Engineer: What surface does this minibinder cover on its target, adenosylhomocysteine nucleosidase from Bacillota?

The target: MIGIIGAMQIEIDRILERVEAPVKRVESGIEYVSGKLLEQDAVVAKCGIGKVNAAACAQTMALLFKPELVLNTGVAGSLSSELGVGDIAVGTDVVQHDVDTTALGDPPGMVSTVNIVHFPLDPAAREAILSAAEALPGVRAIPARIASGDQFVAASARKAEIVRLFDAGACEMEAGAIAQICHLNGIRCAVLRAISDGGDEGAHLSYAEFLPLAAKNSAELVLRFLSRMSGS

The starting binder: NEEKKRLEARLEALKVERKYLAKKALKYLEEIWDIWENDENGDEENKKEVKRLVRKYNYYKAKYMIVMKKMGVVKLKLKALDQ

Here is the predicted structure of the unmutated complex.
């Protein structure tokens, strides 16, 4: 079974439309839609924005549906000159840029208890997603570190700080929580995020204008990836 | 005050250019996907047209990103004038 998590409705609508024989289940205010998706057993959920919402969604999914792979899809701000609006970052690993226990001697982004800064993402899934992207015209996908935090990054200074500390190519607000939950449950995790903005002083305007395009690109890449898993 | 008005006028002009560039990029992407979704056999004429449209899409997307960076600079200057 494949788990698919997006934060907002627009990030999963195109995926939900393709679920055959959908069965809905609501847990803790989150709706889980399970069924057959391009010949895969799948569960799709809208988690809501931010790390707490994403963690609650991912943990409930892990316990109730026991997916073999959880895929986080959606949109992100760019931290790299190689990623423009509509391009896709395929996660190599995830950091949480707003986790800071450095006053206690920890490196930036280290999650206590597990003592991890960089949560690795599944390399086989990443390579399959990158391969699937080559067949989508107008879509460019590259591997990149994803930086998560409970901030919509919209200032050049904050963007530069995240790049300096973590060498990340894209930023968003859910992937770090999802990857951490997958790590705790021994579940494979993959992240793909389409760029909606540049993470700077114009990010809110670019986000507003390119959210539909970015969400379409990320959802279509998810569907292409699943199609290739079942055959050719 | 005069500088603030000049920067505000520049910002409005950039907003108009931004909307135009976004509209063009989205239009070309929609055309690309219409052809691609209806091209079951990989027709050579469709492949040529998709390549042409991808170049157009990338052109307007690149210009949009430049305008967004210019708007960012203007917004920072306006913020500095307000403290």
């Amino acid at each position: 079974m494949i788990g698919i998590i997006g934060a907002m409705q627009i990030e999963i609508d195109r995926i939900l439309e393709r679920v055959e024989a959908p069965v809905k289940r609501v847990e803790s205010g989150i709706e889980y839609v399970s069924g057959k998706l391009l010949e895969q057993d799948a569960v799709v959920a809208k988690c809501g924005i931010g790390k707490v919402n994403a963690a609650a969604c991912a943990q409930t999914m892990a316990l109730l549906f026991k997916p073999e792979l959880v895929l986080n899809t959606g949109v992100a701000g760019s931290l790299s000159s190689e990623l423009g609006v509509g391009d896709i970052a395929v996660g190599t690993d995830v950091v949480q840029h707003d986790v800071d226990t450095t006053a206690l001697g920890d490196p930036p982004g280290m999650v206590s208890t597990v003592n991890i800064v960089h949560f690795p993402l599944d390399p086989a899934a990443r390579e399959a997603i990158l391969s699937a992207a080559e067949a989508l015209p107008g879509v460019r996908a590259i591997p990149a570190r994803i930086a998560s935090g409970d901030q919509f990054v919209a200032a050049s200074a904050r963007k530069a700080e995240i790049v300096r500390l973590f060498d990340a190519g894209a930023c968003e607000m859910e992937a770090g929580a999802i990857a951490q939950i997958c790590h705790l449950n021994g579940i494979r995790c993959a992240v793909l995020r389409a760029i909606s903005d540049g993470g700077d002083e114009g990010a809110h305007l670019s986000y507003a204008e390119f959210l539909p395009l970015a969400a379409k690109n990320s959802a279509e890449l998810v569907l292409r990836f699943l199609s290739r898993m079942s055959g050719s | 005050n005069e500088e603030k008005k000049r920067l505000e006028a520049r910002l409005e002009a950039l907003k108009v250019e931004r909307k135009y560039l976004a509209k063009k990029a989205l239009k070309y992407l929609e055309e690309i996907w219409d052809i691609w979704e209806n091209d079951e056999n990989g027709d050579e004429e469709n492949k040529k047209e998709v390549k042409r449209l991808v170049r157009k899409y990338n052109y307007y997307k690149a210009k949009y990103m430049i305008v967004m960076k210019k708007m960012g600079v203007v917004k920072l200057k306006l913020k500095a004038l307000d403290q």

Analyst: The binder's two helices lie across a target helix bearing L205, E209, F210 and L213, and reach the loops around target V85, P137 and E201. The surface mixes nonpolar patches with charged groups. All structures and binding outcomes here come from computation rather than experiment.

Engineer: The starting binder is the current lead, then. What does M65W, in its second helix, do?

Analyst: Predicted binding is essentially unchanged. Methionine rests on target V85, while tryptophan also reaches target S78, G84, D197 and G198. The wider footprint brings no clear benefit, so M65 stays.

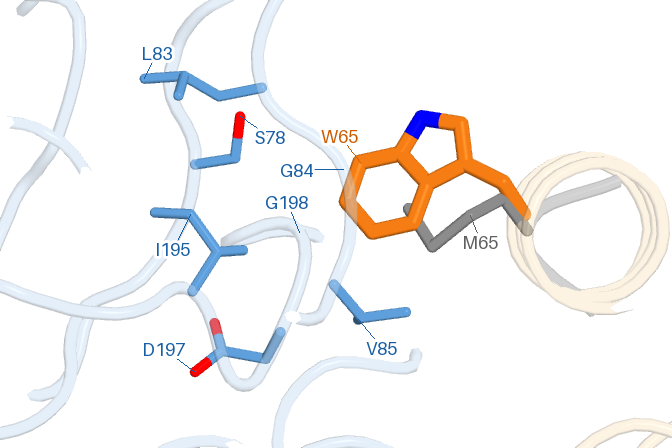
M65W near target G84, V85 and D197, with the old side chain gray, the new one orange and target residues blue. The close-ups each come from a single predicted structure, whose polar contacts are dashed; some don't hold up in repeat predictions, and the text doesn't count them.

Engineer: And W33N, in the first helix?

Analyst: That design is inferior by the score. Tryptophan lies against target L136, K216 and E220; with asparagine, the binder cannot be placed reliably. A small polar group probably cannot replace the broad ring, and W33 stays.

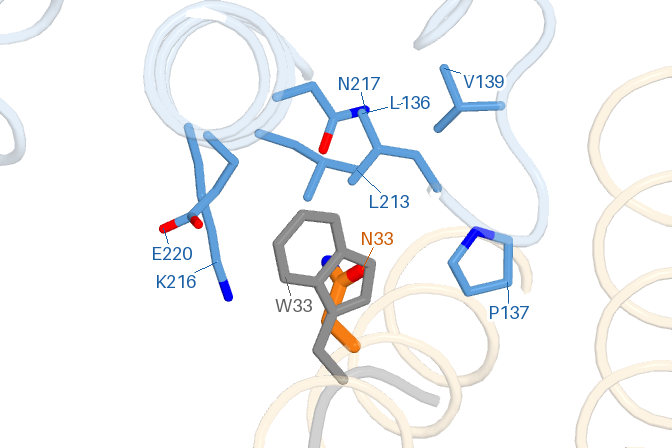
W33N beside target L136, K216 and E220.

Engineer: What about L76V, near the end of the second helix?

Analyst: It is computed to be neutral and is not kept. Leucine touches target E201, and the shorter valine has no lasting partner, which suggests that this contact matters little.

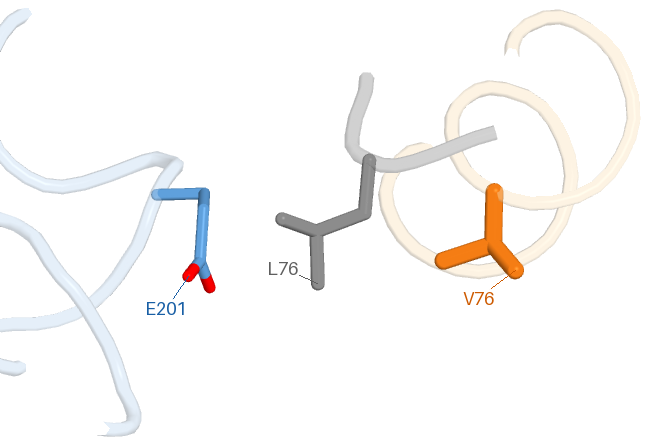
L76V with target E201.

Engineer: What if that position turns polar, with L76T?

Analyst: The design is about level with the current lead by the score. Threonine also lets go of target E201, while binder Y57 picks up target L213. Leucine remains, though it appears dispensable.

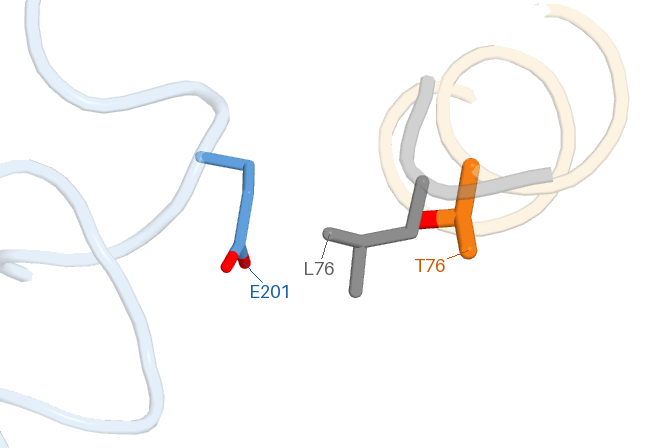
L76T with target E201.

Engineer: How does W33F+L76R fare?

Analyst: The pair is predicted to impair binding and is dropped. No dependable arrangement emerges, so the new contacts are unknown. Phenylalanine may cover too little of tryptophan's patch around target L136, but the arginine could also be responsible.

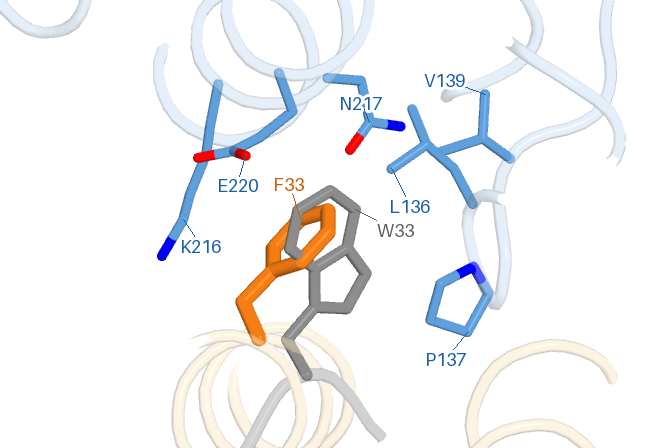
W33F among target L136, K216 and E220.

Engineer: And K75M, in the second helix?

Analyst: Predicted binding is greatly improved, making this the current lead. Lysine only grazes target E201, G202, H204 and L205, whereas methionine settles against E201 and G202. A flexible, uncharged chain plausibly lies on this loop more easily, having no charge to keep hydrated. Elsewhere, binder Y64 gains contact with target V85, and binder K61 loses its hydrogen bond to that residue's backbone.

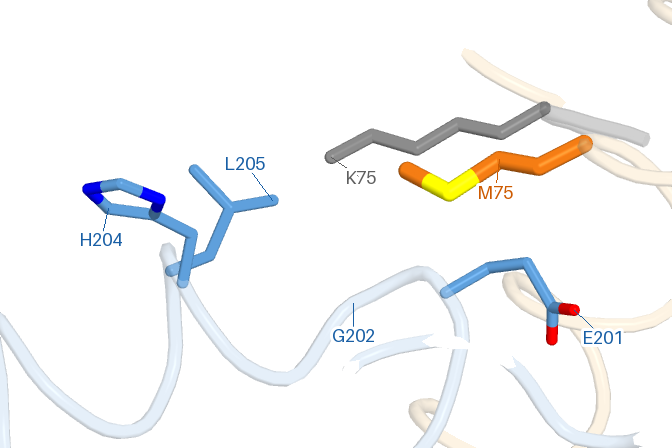
K75M beside target E201, G202, H204 and L205.

Engineer: With M75 carried forward, what does A22L+I32V do in the first helix?

Analyst: It is computed to be unfavorable, so neither swap stays. Leucine keeps alanine's contact with target F210 and adds target E209; valine, like isoleucine, meets target P137. Binder L26, however, loses target F210. Leucine may crowd its neighbor, or valine may fill its space less well.

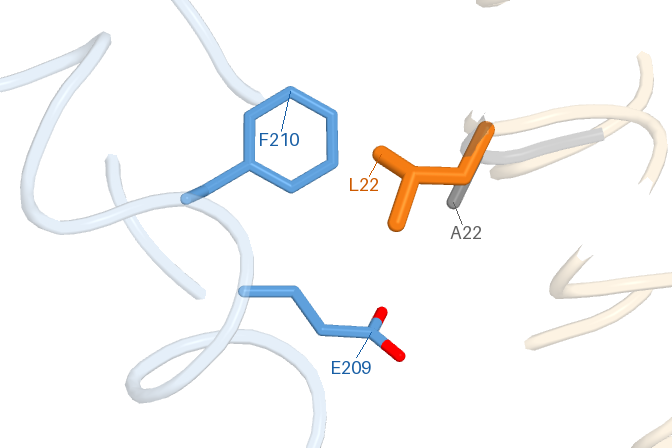
A22L facing target E209 and F210.

Engineer: How about A22S+M75R?

Analyst: By the score it is far inferior to the current lead, and is set aside. Serine stays on target F210 and adds a hydrogen bond to target E209. Arginine gives up methionine's packing and merely brushes target G202 and L205, while binder L76 loses target E201. The resemblance to lysine points toward position 75, though this pair alone cannot assign blame.

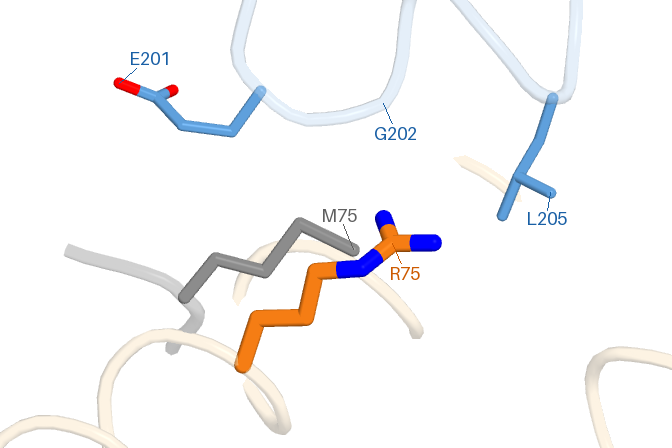
M75R near target E201, G202 and L205.

Engineer: What happens with R18H, in the first helix?

Analyst: Predicted binding holds about steady, and R18 stays. Arginine forms a salt bridge with target E209 and touches target L205. Histidine touches both and hydrogen-bonds to target S206, but the salt bridge goes, as does binder Y64's hydrogen bond to target E209. Gains and losses may cancel.

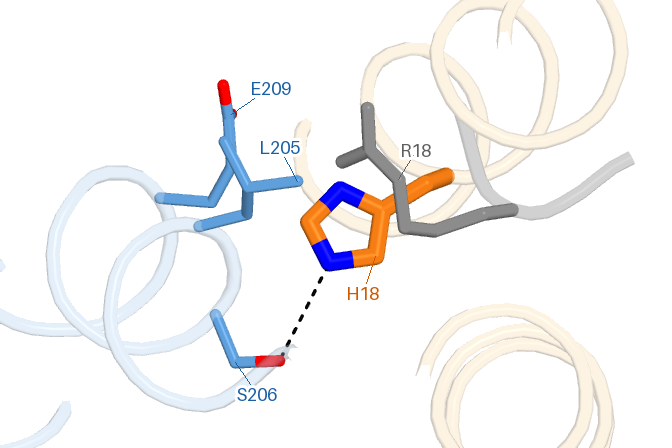
R18H with target L205, S206 and E209.

Engineer: And L29I, farther along that helix?

Analyst: This swap is computed to be strongly favorable and joins M75 in the current lead. Both isomers sit against target L213. Binder K61 regains its hydrogen bond to the backbone of target V85, and binder V50 leaves target P137. Branching nearer the backbone might adjust how the helices sit, but the contacts do not explain so large an effect.

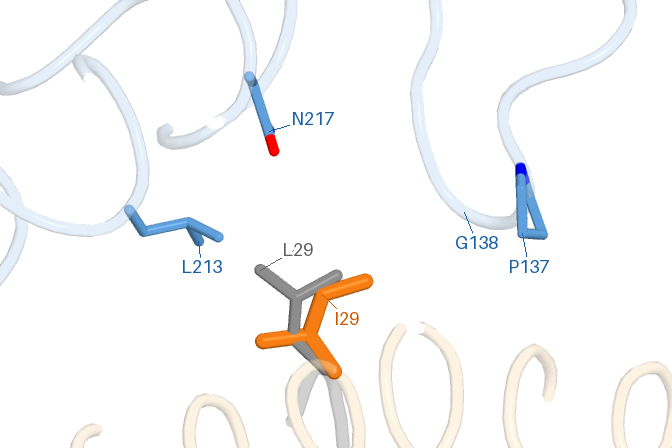
L29I among target P137, G138 and L213.

Engineer: What does Y57E+L76G do in the second helix?

Analyst: Predicted binding is sharply reduced, so the pair is discarded. Tyrosine lies on target G138, which glutamate hardly reaches, and glycine loses leucine's contact with target E201. Trading a ring for a charge could be costly, and glycine could loosen the helix; their shares cannot be separated.

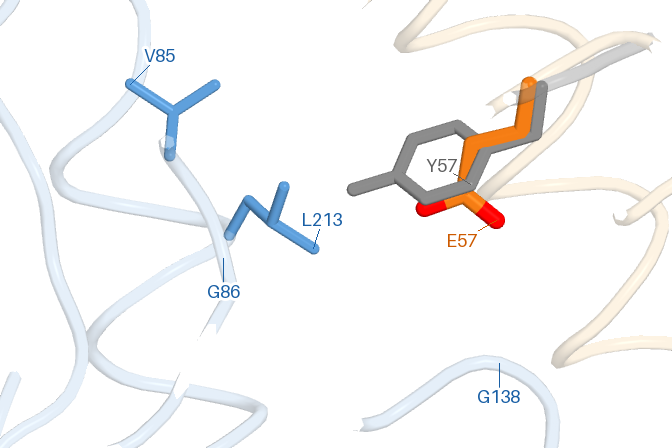
Y57E near target G138 and L213.

Engineer: What about A22S alone?

Analyst: It roughly ties with the current lead by the score, and alanine stays. Serine again keeps target F210 and hydrogen-bonds to target E209, perhaps just repaying the cost of shedding water. This suggests that M75R drives the loss in A22S+M75R, although that design lacks I29.

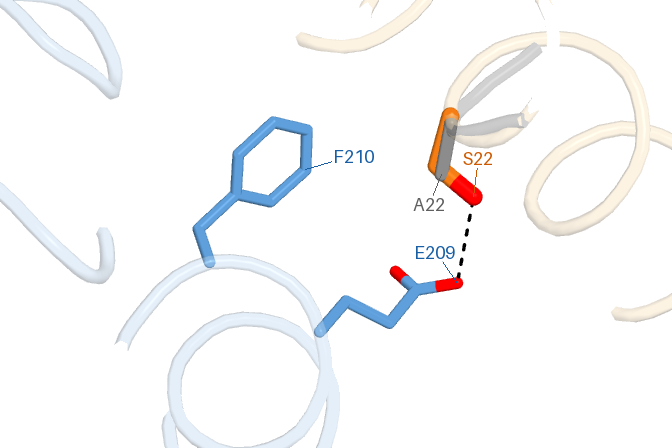
A22S facing target E209 and F210.

Engineer: And M75N?

Analyst: Asparagine is predicted to impair binding, so methionine stays. Packing against target E201 and G202 shrinks to a glancing touch on E201. Like lysine and arginine, this polar side chain seems to settle poorly on the loop.

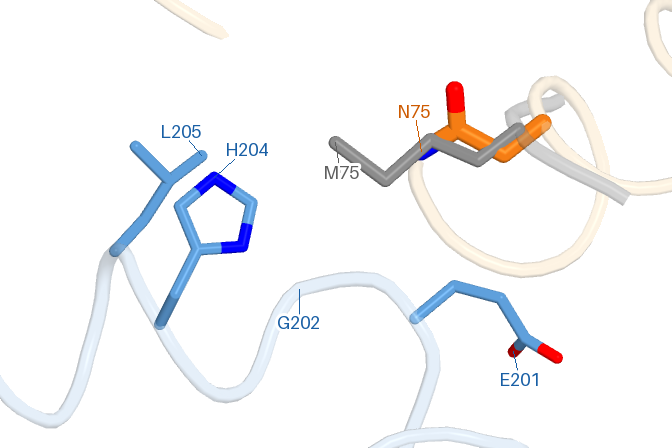
M75N beside target E201 and G202.

Engineer: How does L76N compare?

Analyst: There is little change in predicted binding, and L76 is retained. Asparagine keeps the contact with target E201 and adds hydrogen bonds to it and to target S156. Water may satisfy those groups about as well.

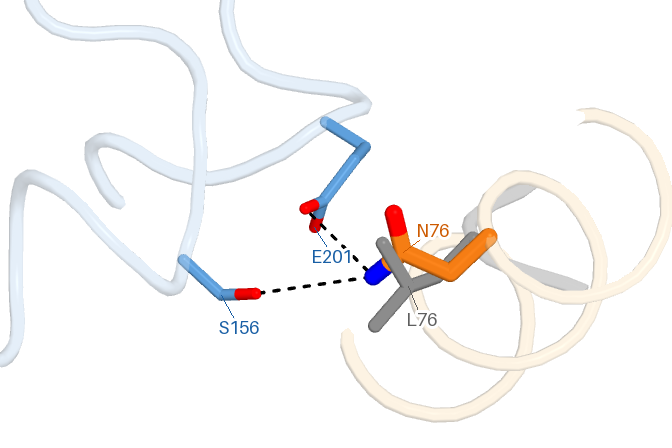
L76N with target S156 and E201.

Engineer: What about K15D+K61R, one swap in each helix?

Analyst: The design is superior by the score and becomes the current lead. Binder position 15 only skims target L205 either way. Arginine keeps lysine's salt bridge to target D87 and hydrogen bond to the backbone of target V85, but loses packing on target G84 and V85 and sits near the like charge of target R140. Binder Y57 gains target L213. Arginine's broad charged group may offer better bonding geometry, but neither swap can be credited alone.

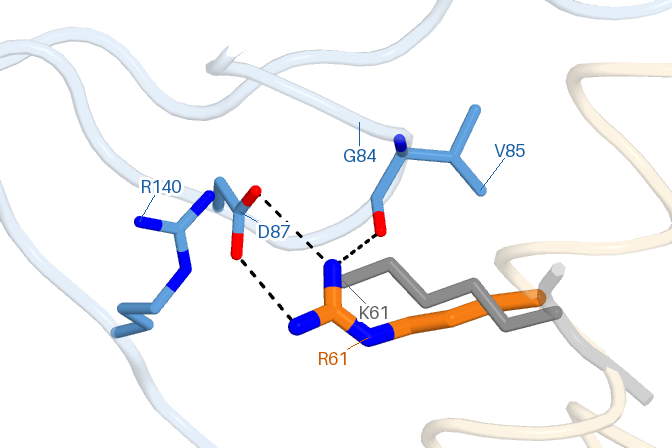
K61R among target V85, D87 and R140.

Engineer: Which design is best overall?

Analyst: The one carrying K15D+L29I+K61R+K75M, whose predicted binding is greatly improved over the start, with a confidently modelled interface.

Its sequence: NEEKKRLEARLEALDVERKYLAKKALKYIEEIWDIWENDENGDEENKKEVKRLVRKYNYYRAKYMIVMKKMGVVMLKLKALDQ

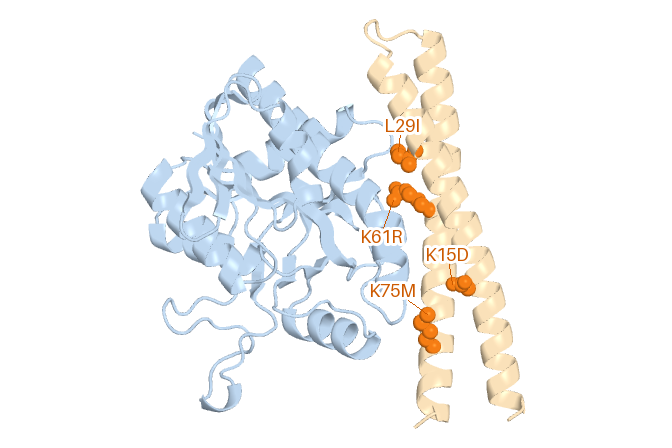
The final complex, with the target pale blue, the binder pale orange and side chains that differ from the start as orange spheres.

Engineer: So what does this target want from a binder?

Analyst: The predictions favor well-fitted nonpolar side chains, above all methionine at binder position 75 against target E201 and G202, and isoleucine at 29 against target L213. They also favor keeping the large ring of binder W33 over target L136, K216 and E220. Around these, binder R18 and R61 pair with target E209 and D87, though histidine serves about as well at 18. Support for R61 with D15, tyrosine at 57 and a small residue at 22 rests largely on paired swaps.

The predictions argue against polar or charged residues at binder position 75 and against shrinking W33. Position 76 accepts valine, threonine or asparagine, and extra bulk at 65 or extra hydrogen bonds at 22 and 76 bring no clear predicted gain.